# Side-chain changes in a minibinder for a YhcG N-terminal domain-containing protein

The target, from a Bacteroidota YhcG N-terminal domain-containing protein: MERALHNIDENLLESIKHIFLNARKNVTQKINQDLILTYWQIGKEIVETEQKNNIDNQTSRQIILNLSKQLTNEIGKGFSRSNLFNMRKFYIEYPNVQTLSGHLGNKPTGI

The starting binder, 88 residues long: SEKEKRIRSLLTRIRILMYQLMMVADIFGGVSEDDQKEAFDLIEAKEVDPKKIAKLAKRILKKTKEEDVKVVLEDILATIEALEEAEQ

Folding the sequences together gives this model.
Amino acid sequence: MERALHNIDENLLESIKHIFLNARKNVTQKINQDLILTYWQIGKEIVETEQKNNIDNQTSRQIILNLSKQLTNEIGKGFSRSNLFNMRKFYIEYPNVQTLSGHLGNKPTGI
Amino acid sequence: SEKEKRIRSLLTRIRILMYQLMMVADIFGGVSEDDQKEAFDLIEAKEVDPKKIAKLAKRILKKTKEEDVKVVLEDILATIEALEEAEQ
Repeated sequence: MERALHNIDENLLESIKHIFLNARKNVTQKINQDLILTYWQIGKEIVETEQKNNIDNQTSRQIILNLSKQLTNEIGKGFSRSNLFNMRKFYIEYPNVQTLSGHLGNKPTGI
Repeated sequence: SEKEKRIRSLLTRIRILMYQLMMVADIFGGVSEDDQKEAFDLIEAKEVDPKKIAKLAKRILKKTKEEDVKVVLEDILATIEALEEAEQ
């Protein structure tokens, strides 16, 4: 009886751990997906502003530098200069949000 | 062809996940400056290099304690594995 009860306890423990850790992984994946979609939108705003005002590369660099300082101060982490350049580049590379959303929702086995 | 569409989709997903890695690393930390520079260089490349990306992802995964970073790296590696299967 004690040995059978010990095996039940171990199997139950592992089952509960897998349930909880899988749920935490899924929540983390959803948060990360929402953040990249938000950063896509930020990249869109940067690029469209640049196009509307015919901003050259040197001026764009200065705008991003200033945005990085102000956003880091007002909001916090996630607005490094490199990250803002990546947001801009990401939107340019993937301008269709429907296509982007499809790839973010896919598992490795495809959709 | 359907095989070609799947390969293109997987390559696109890997590239998007590399952008996600850079974003998550900037928010949560857990990736060294040298590894972030390598990730940036791989994103700058015209084509996805799955071998180099997998090598980088495995290296970061061994070092990082940050769960948000681990989740993205695991997704990258799983997607590369799927790409290798599709190419066979």

The binder's first helix lies across a mostly helical site, where target residues Leu35, Ile36, Tyr39, Phe90, Tyr94, Leu100 and Leu104 form a hydrophobic surface. Around it are the target's Gly78–Ser80 loop and polar residues such as Asn83, Asn86, Lys89 and Glu93. Binder helices 2 and 4 add flanking contacts.

However plausible they look, all structures and binding effects here are computed, not measured. Each step starts from the running best, initially the starting binder.

## Step 1: D26L

Q: How does D26L change predicted affinity for the target?

A: It probably lowers it sharply. Binder Asp26, on helix 1, hydrogen-bonds to target Ser80 and Asn83 and to the backbone of Phe79 and Ser80. Leucine's side chain cannot make these bonds, which may explain the loss, although the variant cannot be placed reliably on the target. Asp26 stays.

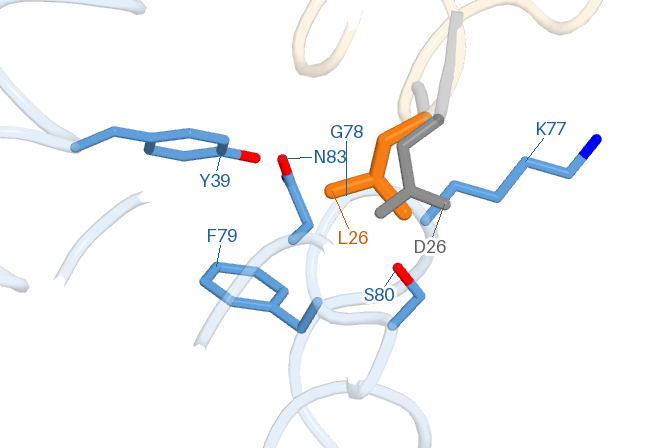
D26L overlaid on the earlier design's pose, with the old side chain gray, the new one orange, and target residues including Phe79, Ser80 and Asn83 blue. Only one of the repeated predictions is pictured each time, with dashes for its possible hydrogen bonds; some don't hold up in repeat predictions, and the text doesn't count them.

## Step 2: E44D

Q: Would E44D strengthen the binder's modelled grip?

A: No, predicted binding stays roughly where it is. On binder helix 2, both Glu44 and the shorter aspartate form a salt bridge with target Lys89, so length appears to matter little. The running best keeps Glu44.

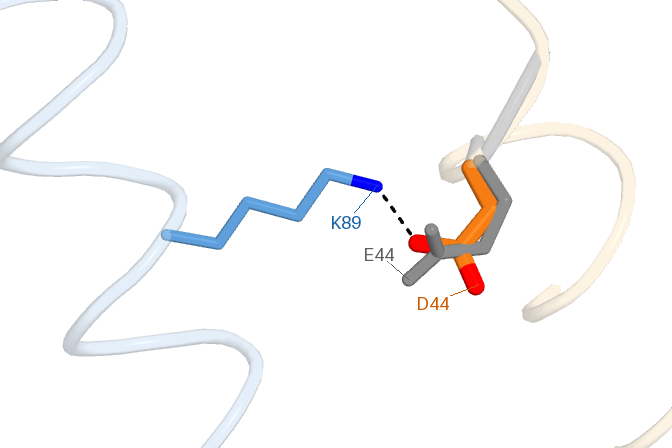
E44D beside target Lys89.

## Step 3: Q20Y and T79W

Q: Would the variant with Q20Y and T79W be preferred over the running best?

A: No, the running best is predicted to bind better and stays. Binder Gln20 hydrogen-bonds to the backbone of target Asn32 and rests against Ile36, while binder Thr79, on helix 4, only grazes target Pro108. The bulky rings may fit poorly, but the variant's placement is uncertain and neither change can be blamed alone.

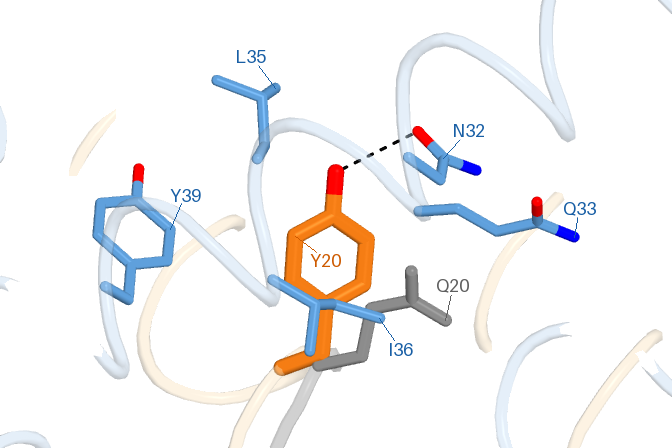
Q20Y near target Asn32, Leu35 and Ile36.

## Step 4: I16L

Q: Is any binding penalty predicted from I16L?

A: Yes, a penalty is expected. Binder Ile16 sits among target Phe90, Tyr94, Leu100, His103 and Leu104. Leucine is similarly hydrophobic but branches farther from the backbone, so shape may matter here. There is no dependable model of its contacts to check this against. Ile16 stays.

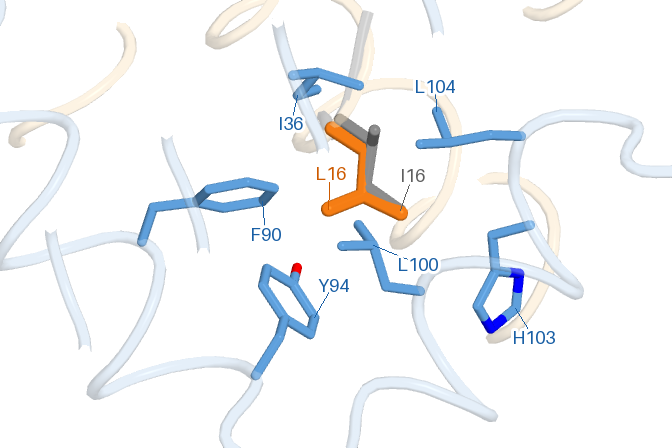
I16L among target Phe90, Tyr94, Leu100, His103 and Leu104.

## Step 5: F40N and E44Q

Q: Could you tell me whether F40N with E44Q improves predicted affinity?

A: Yes, predicted affinity improves. Before, binder Phe40 leans on target Asn86 and binder Glu44 pairs with target Lys89. Afterwards, both new amides hydrogen-bond to Asn86, which may favor polar partners, although this step cannot separate their effects. Both changes enter the running best.

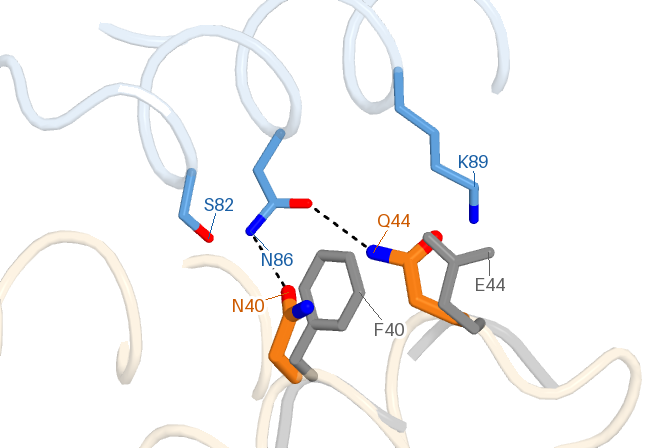
F40N and E44Q with target Ser82, Asn86 and Lys89.

## Step 6: D26N

Q: What does D26N do to computed affinity?

A: It probably lowers it. Binder Asn26 keeps the hydrogen bonds to target Ser80 and Asn83 but loses the one to the Ser80 backbone. Aspartate's charge and two accepting oxygens plausibly suit this loop better than a neutral amide does. Asp26 is retained.

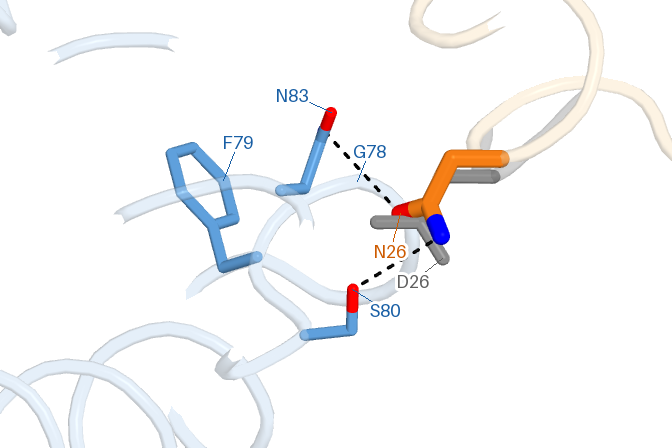
D26N against target Gly78, Phe79, Ser80 and Asn83.

## Step 7: I16Q

Q: Would I16Q tighten the binder's predicted hold?

A: No, it weakens the modelled grip. Binder Gln16 still touches target Phe90 and Tyr94 but gives up Leu100, His103 and Leu104. Nearby, binder Thr12 and Arg13 also lose contacts with His103. A polar amide seems ill suited to this largely hydrophobic pocket, and the change is dropped.

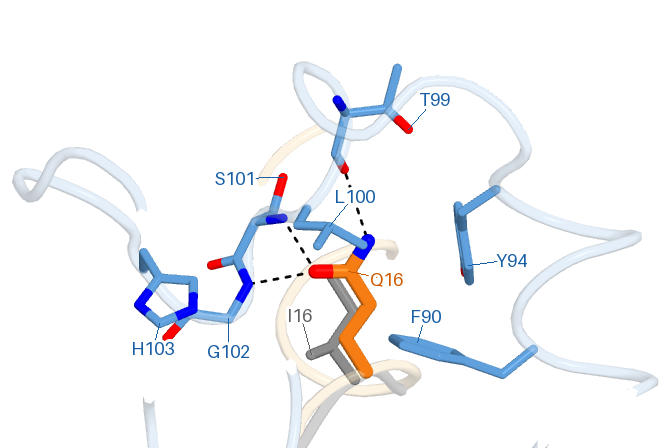
I16Q with target Phe90, Tyr94, Leu100 and His103.

## Step 8: R15H

Q: Would the R15H variant be favored over the running best?

A: Yes, it is predicted to bind better. Binder Arg15, on helix 1, forms a salt bridge with target Glu93 but lies close to the positive Lys89. Histidine instead lies against target Tyr94 and hydrogen-bonds to it. The new contact and reduced repulsion may outweigh losing both the salt bridge and binder Gln44's bond to target Asn86. His15 is carried forward.

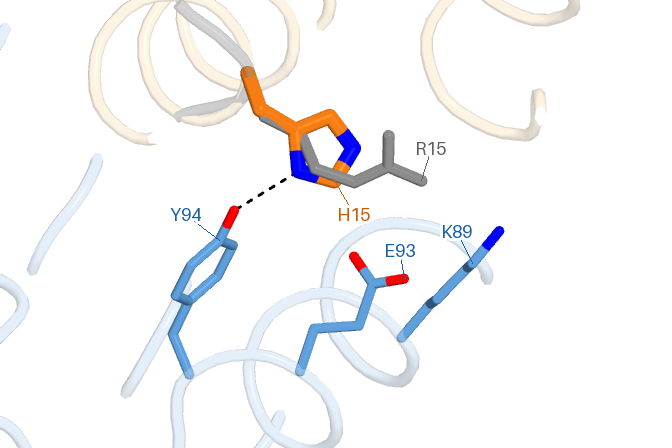
R15H near target Lys89, Glu93 and Tyr94.

## Step 9: Y19F and D26S

Q: Any predicted binding penalty from Y19F with D26S?

A: Yes, the pair carries a computed penalty. Removing the hydroxyl of binder Tyr19 ends its hydrogen bond to target Glu93, although the ring stays against Phe90. Binder Ser26 bonds to target Asn83 but no longer engages the loop. Either loss could be responsible, and neither change is kept.

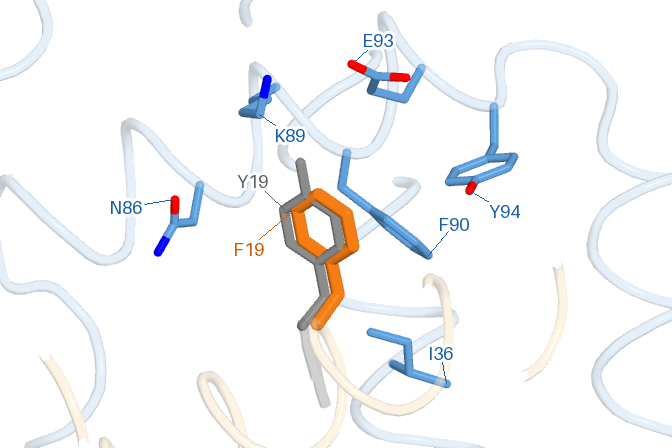
Y19F among target Asn86, Lys89, Phe90 and Glu93.

## Step 10: T12V

Q: Could you say whether T12V improves the expected affinity?

A: No, predicted affinity is about steady. Binder Thr12 and the similarly shaped valine both touch target Tyr94 and His103, suggesting that the hydroxyl adds little. Thr12 remains.

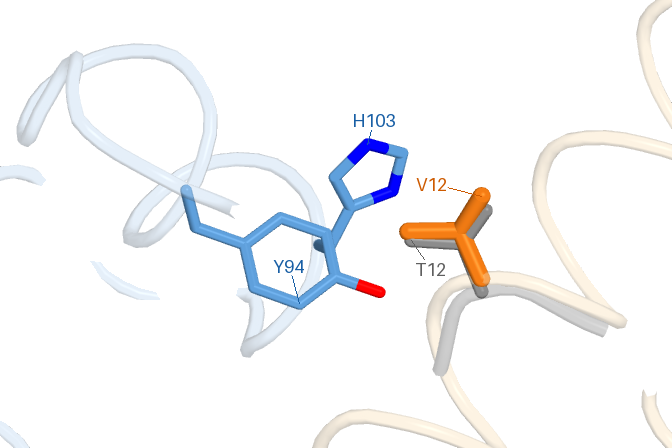
T12V beside target Tyr94 and His103.

## Step 11: H15M

Q: How does H15M change predicted affinity?

A: It probably lowers it. Binder Met15 only brushes target Tyr94, without histidine's hydrogen bond, and binder Arg13 loses its bond to the backbone of target Leu104. Methionine also avoids a positive charge near target Lys89, so histidine's Tyr94 contact appears valuable in itself. His15 stays.

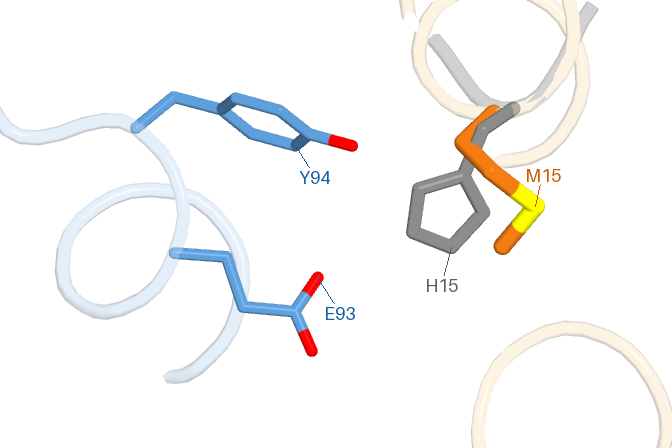
H15M near target Glu93 and Tyr94.

## Step 12: Y19L and I27Y

Q: Would Y19L with I27Y strengthen the modelled grip?

A: No, the predicted grip is far weaker. Binder Leu19 still meets target Asn86 and Phe90 but cannot hydrogen-bond to Glu93. Binder Tyr27 keeps target Leu35 and adds Lys77 and Gly78, while binder Arg13 loses bonds to the backbone of target Leu104 and Asn106. Helix 1 may be sitting differently, but the cost cannot be assigned to one change. Both are dropped.

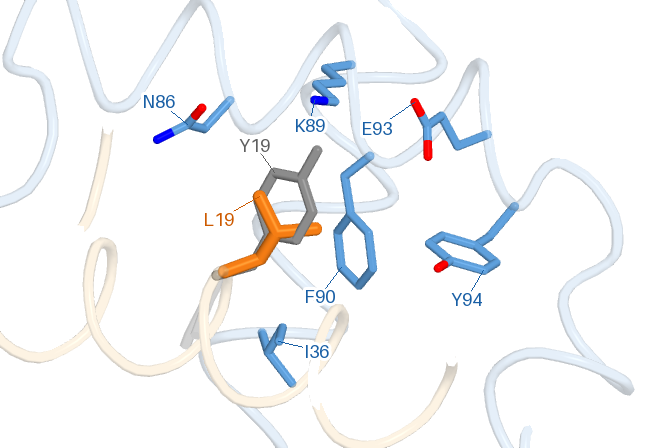
Y19L with target Asn86, Phe90 and Glu93.

## Step 13: I16V and Q20N

Q: Would the variant with I16V and Q20N be preferred over the running best?

A: No, neither is predicted to bind clearly better. Binder Val16 keeps target Phe90, Tyr94 and Leu100, trading His103 and Leu104 for Ile36. Binder Asn20 preserves the bond to the backbone of target Asn32. Unlike leucine or glutamine, valine shares isoleucine's branch next to the backbone, which may help it fit. The running best is unchanged.

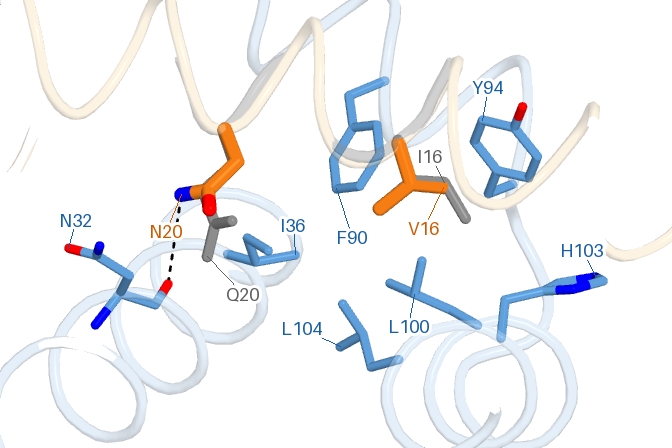
I16V and Q20N with target Asn32, Ile36, Phe90, Tyr94 and Leu100.

## Step 14: M23F and A78V

Q: Is any binding penalty expected from M23F with A78V?

A: None is predicted, and no bonus either. Binder Phe23 keeps target Ile36 and Tyr39, leaves Leu35, and reaches Asn83, Asn86, Met87 and Phe90. On helix 4, binder Ala78 skims target Pro108, whereas valine makes no lasting contact. The contacts do not explain why the broader packing brings no gain. Neither change is adopted.

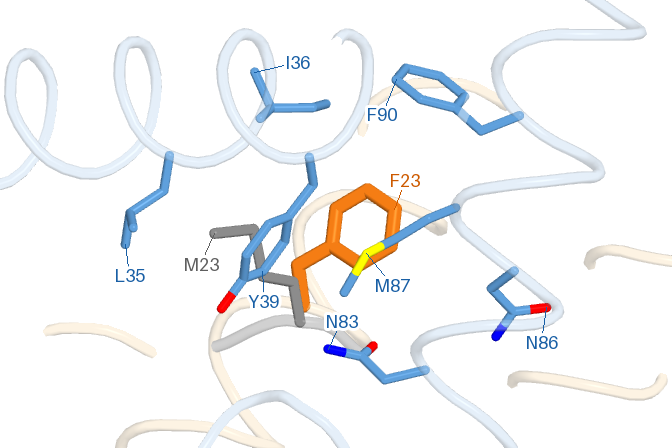
M23F among target Ile36, Tyr39, Met87 and Phe90.

## Step 15: Q44E

Q: Would you tell me whether Q44E improves computed affinity?

A: No, predicted affinity holds roughly steady. Binder Gln44 now only grazes target Asn86 and Lys89, and glutamate restores the Lys89 salt bridge without evident benefit. This hints that F40N matters more in step 5, although the surrounding design now differs. Gln44 stays.

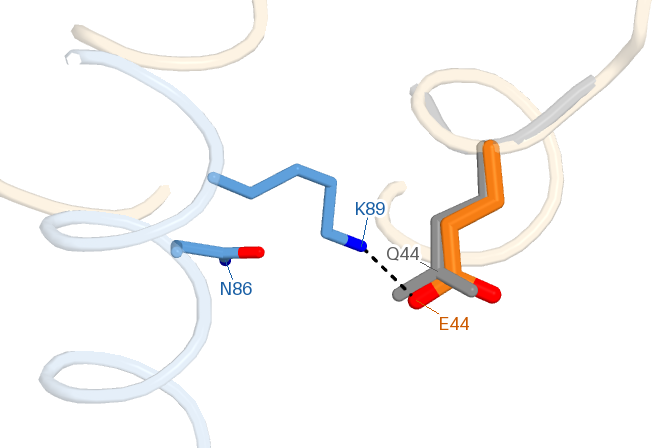
Q44E beside target Asn86 and Lys89.

## Step 16: I27K

Q: How does I27K affect predicted affinity?

A: It probably raises it. Binder Lys27, like isoleucine, rests on target Leu35, while binder Met23 exchanges Leu35 for target Met87 and Phe90. Lysine may offer its hydrocarbon stem for packing and its charged tip to water. The contacts leave the cause unclear, however, as no salt bridge appears at Lys27 and similar Met23 shifts accompany neutral steps. Lys27 joins the running best.

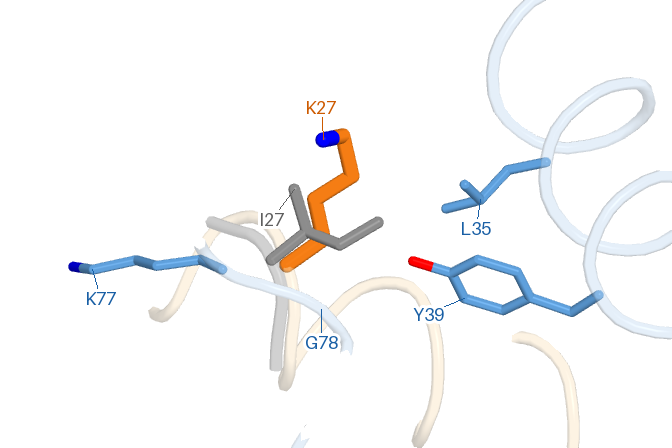
I27K near target Leu35, Tyr39, Lys77 and Gly78.

## What this target wants from a binder

The best design overall carries R15H, I27K, F40N and E44Q: SEKEKRIRSLLTRIHILMYQLMMVADKFGGVSEDDQKEANDLIQAKEVDPKKIAKLAKRILKKTKEEDVKVVLEDILATIEALEEAEQ

It is predicted to bind far better than the starting binder, and its interface is modelled with confidence.

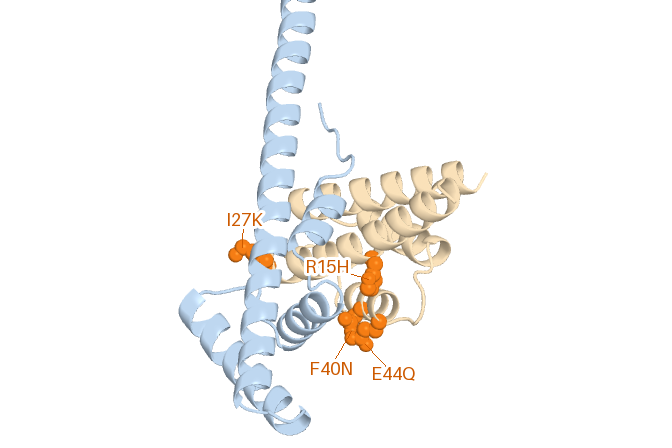
The whole final complex, with the target pale blue, the binder pale orange, and side chains that differ from the start as orange spheres.

The predictions favor an interface carried by binder helix 1. Position 26 does best with aspartate, which bonds to the target's Phe79–Ser80 backbone and to Asn83. Position 16 suits isoleucine in the pocket around target Phe90 and Leu100, with valine tolerated alongside Q20N. Histidine is preferred at 15, against target Tyr94, and lysine at 27, beside target Leu35.

The favored design also keeps binder Tyr19 bonded to target Glu93, binder Arg13 and Gln20 bonded to the target backbone, and binder Met23 on the hydrophobic surface, although none of these is tested alone. On helix 4, binder Asp68 and Val71 rest on target Thr28, and binder Glu74 pairs with target Lys25. Position 12 accepts threonine or valine, and position 44 shows little preference among the residues tried. Asparagine may help at 40, though neither 40 nor 44 is a steady contact in the final complex.

The predictions disfavor leucine or asparagine at binder position 26, leucine or glutamine at 16, and arginine or methionine at 15. Paired changes also suggest caution about serine at 26, replacing Tyr19, or adding large aromatic rings at 20, 27 or 79. At this site, the shape and hydrogen bonding of a side chain appear to count for more than how much of the target it touches.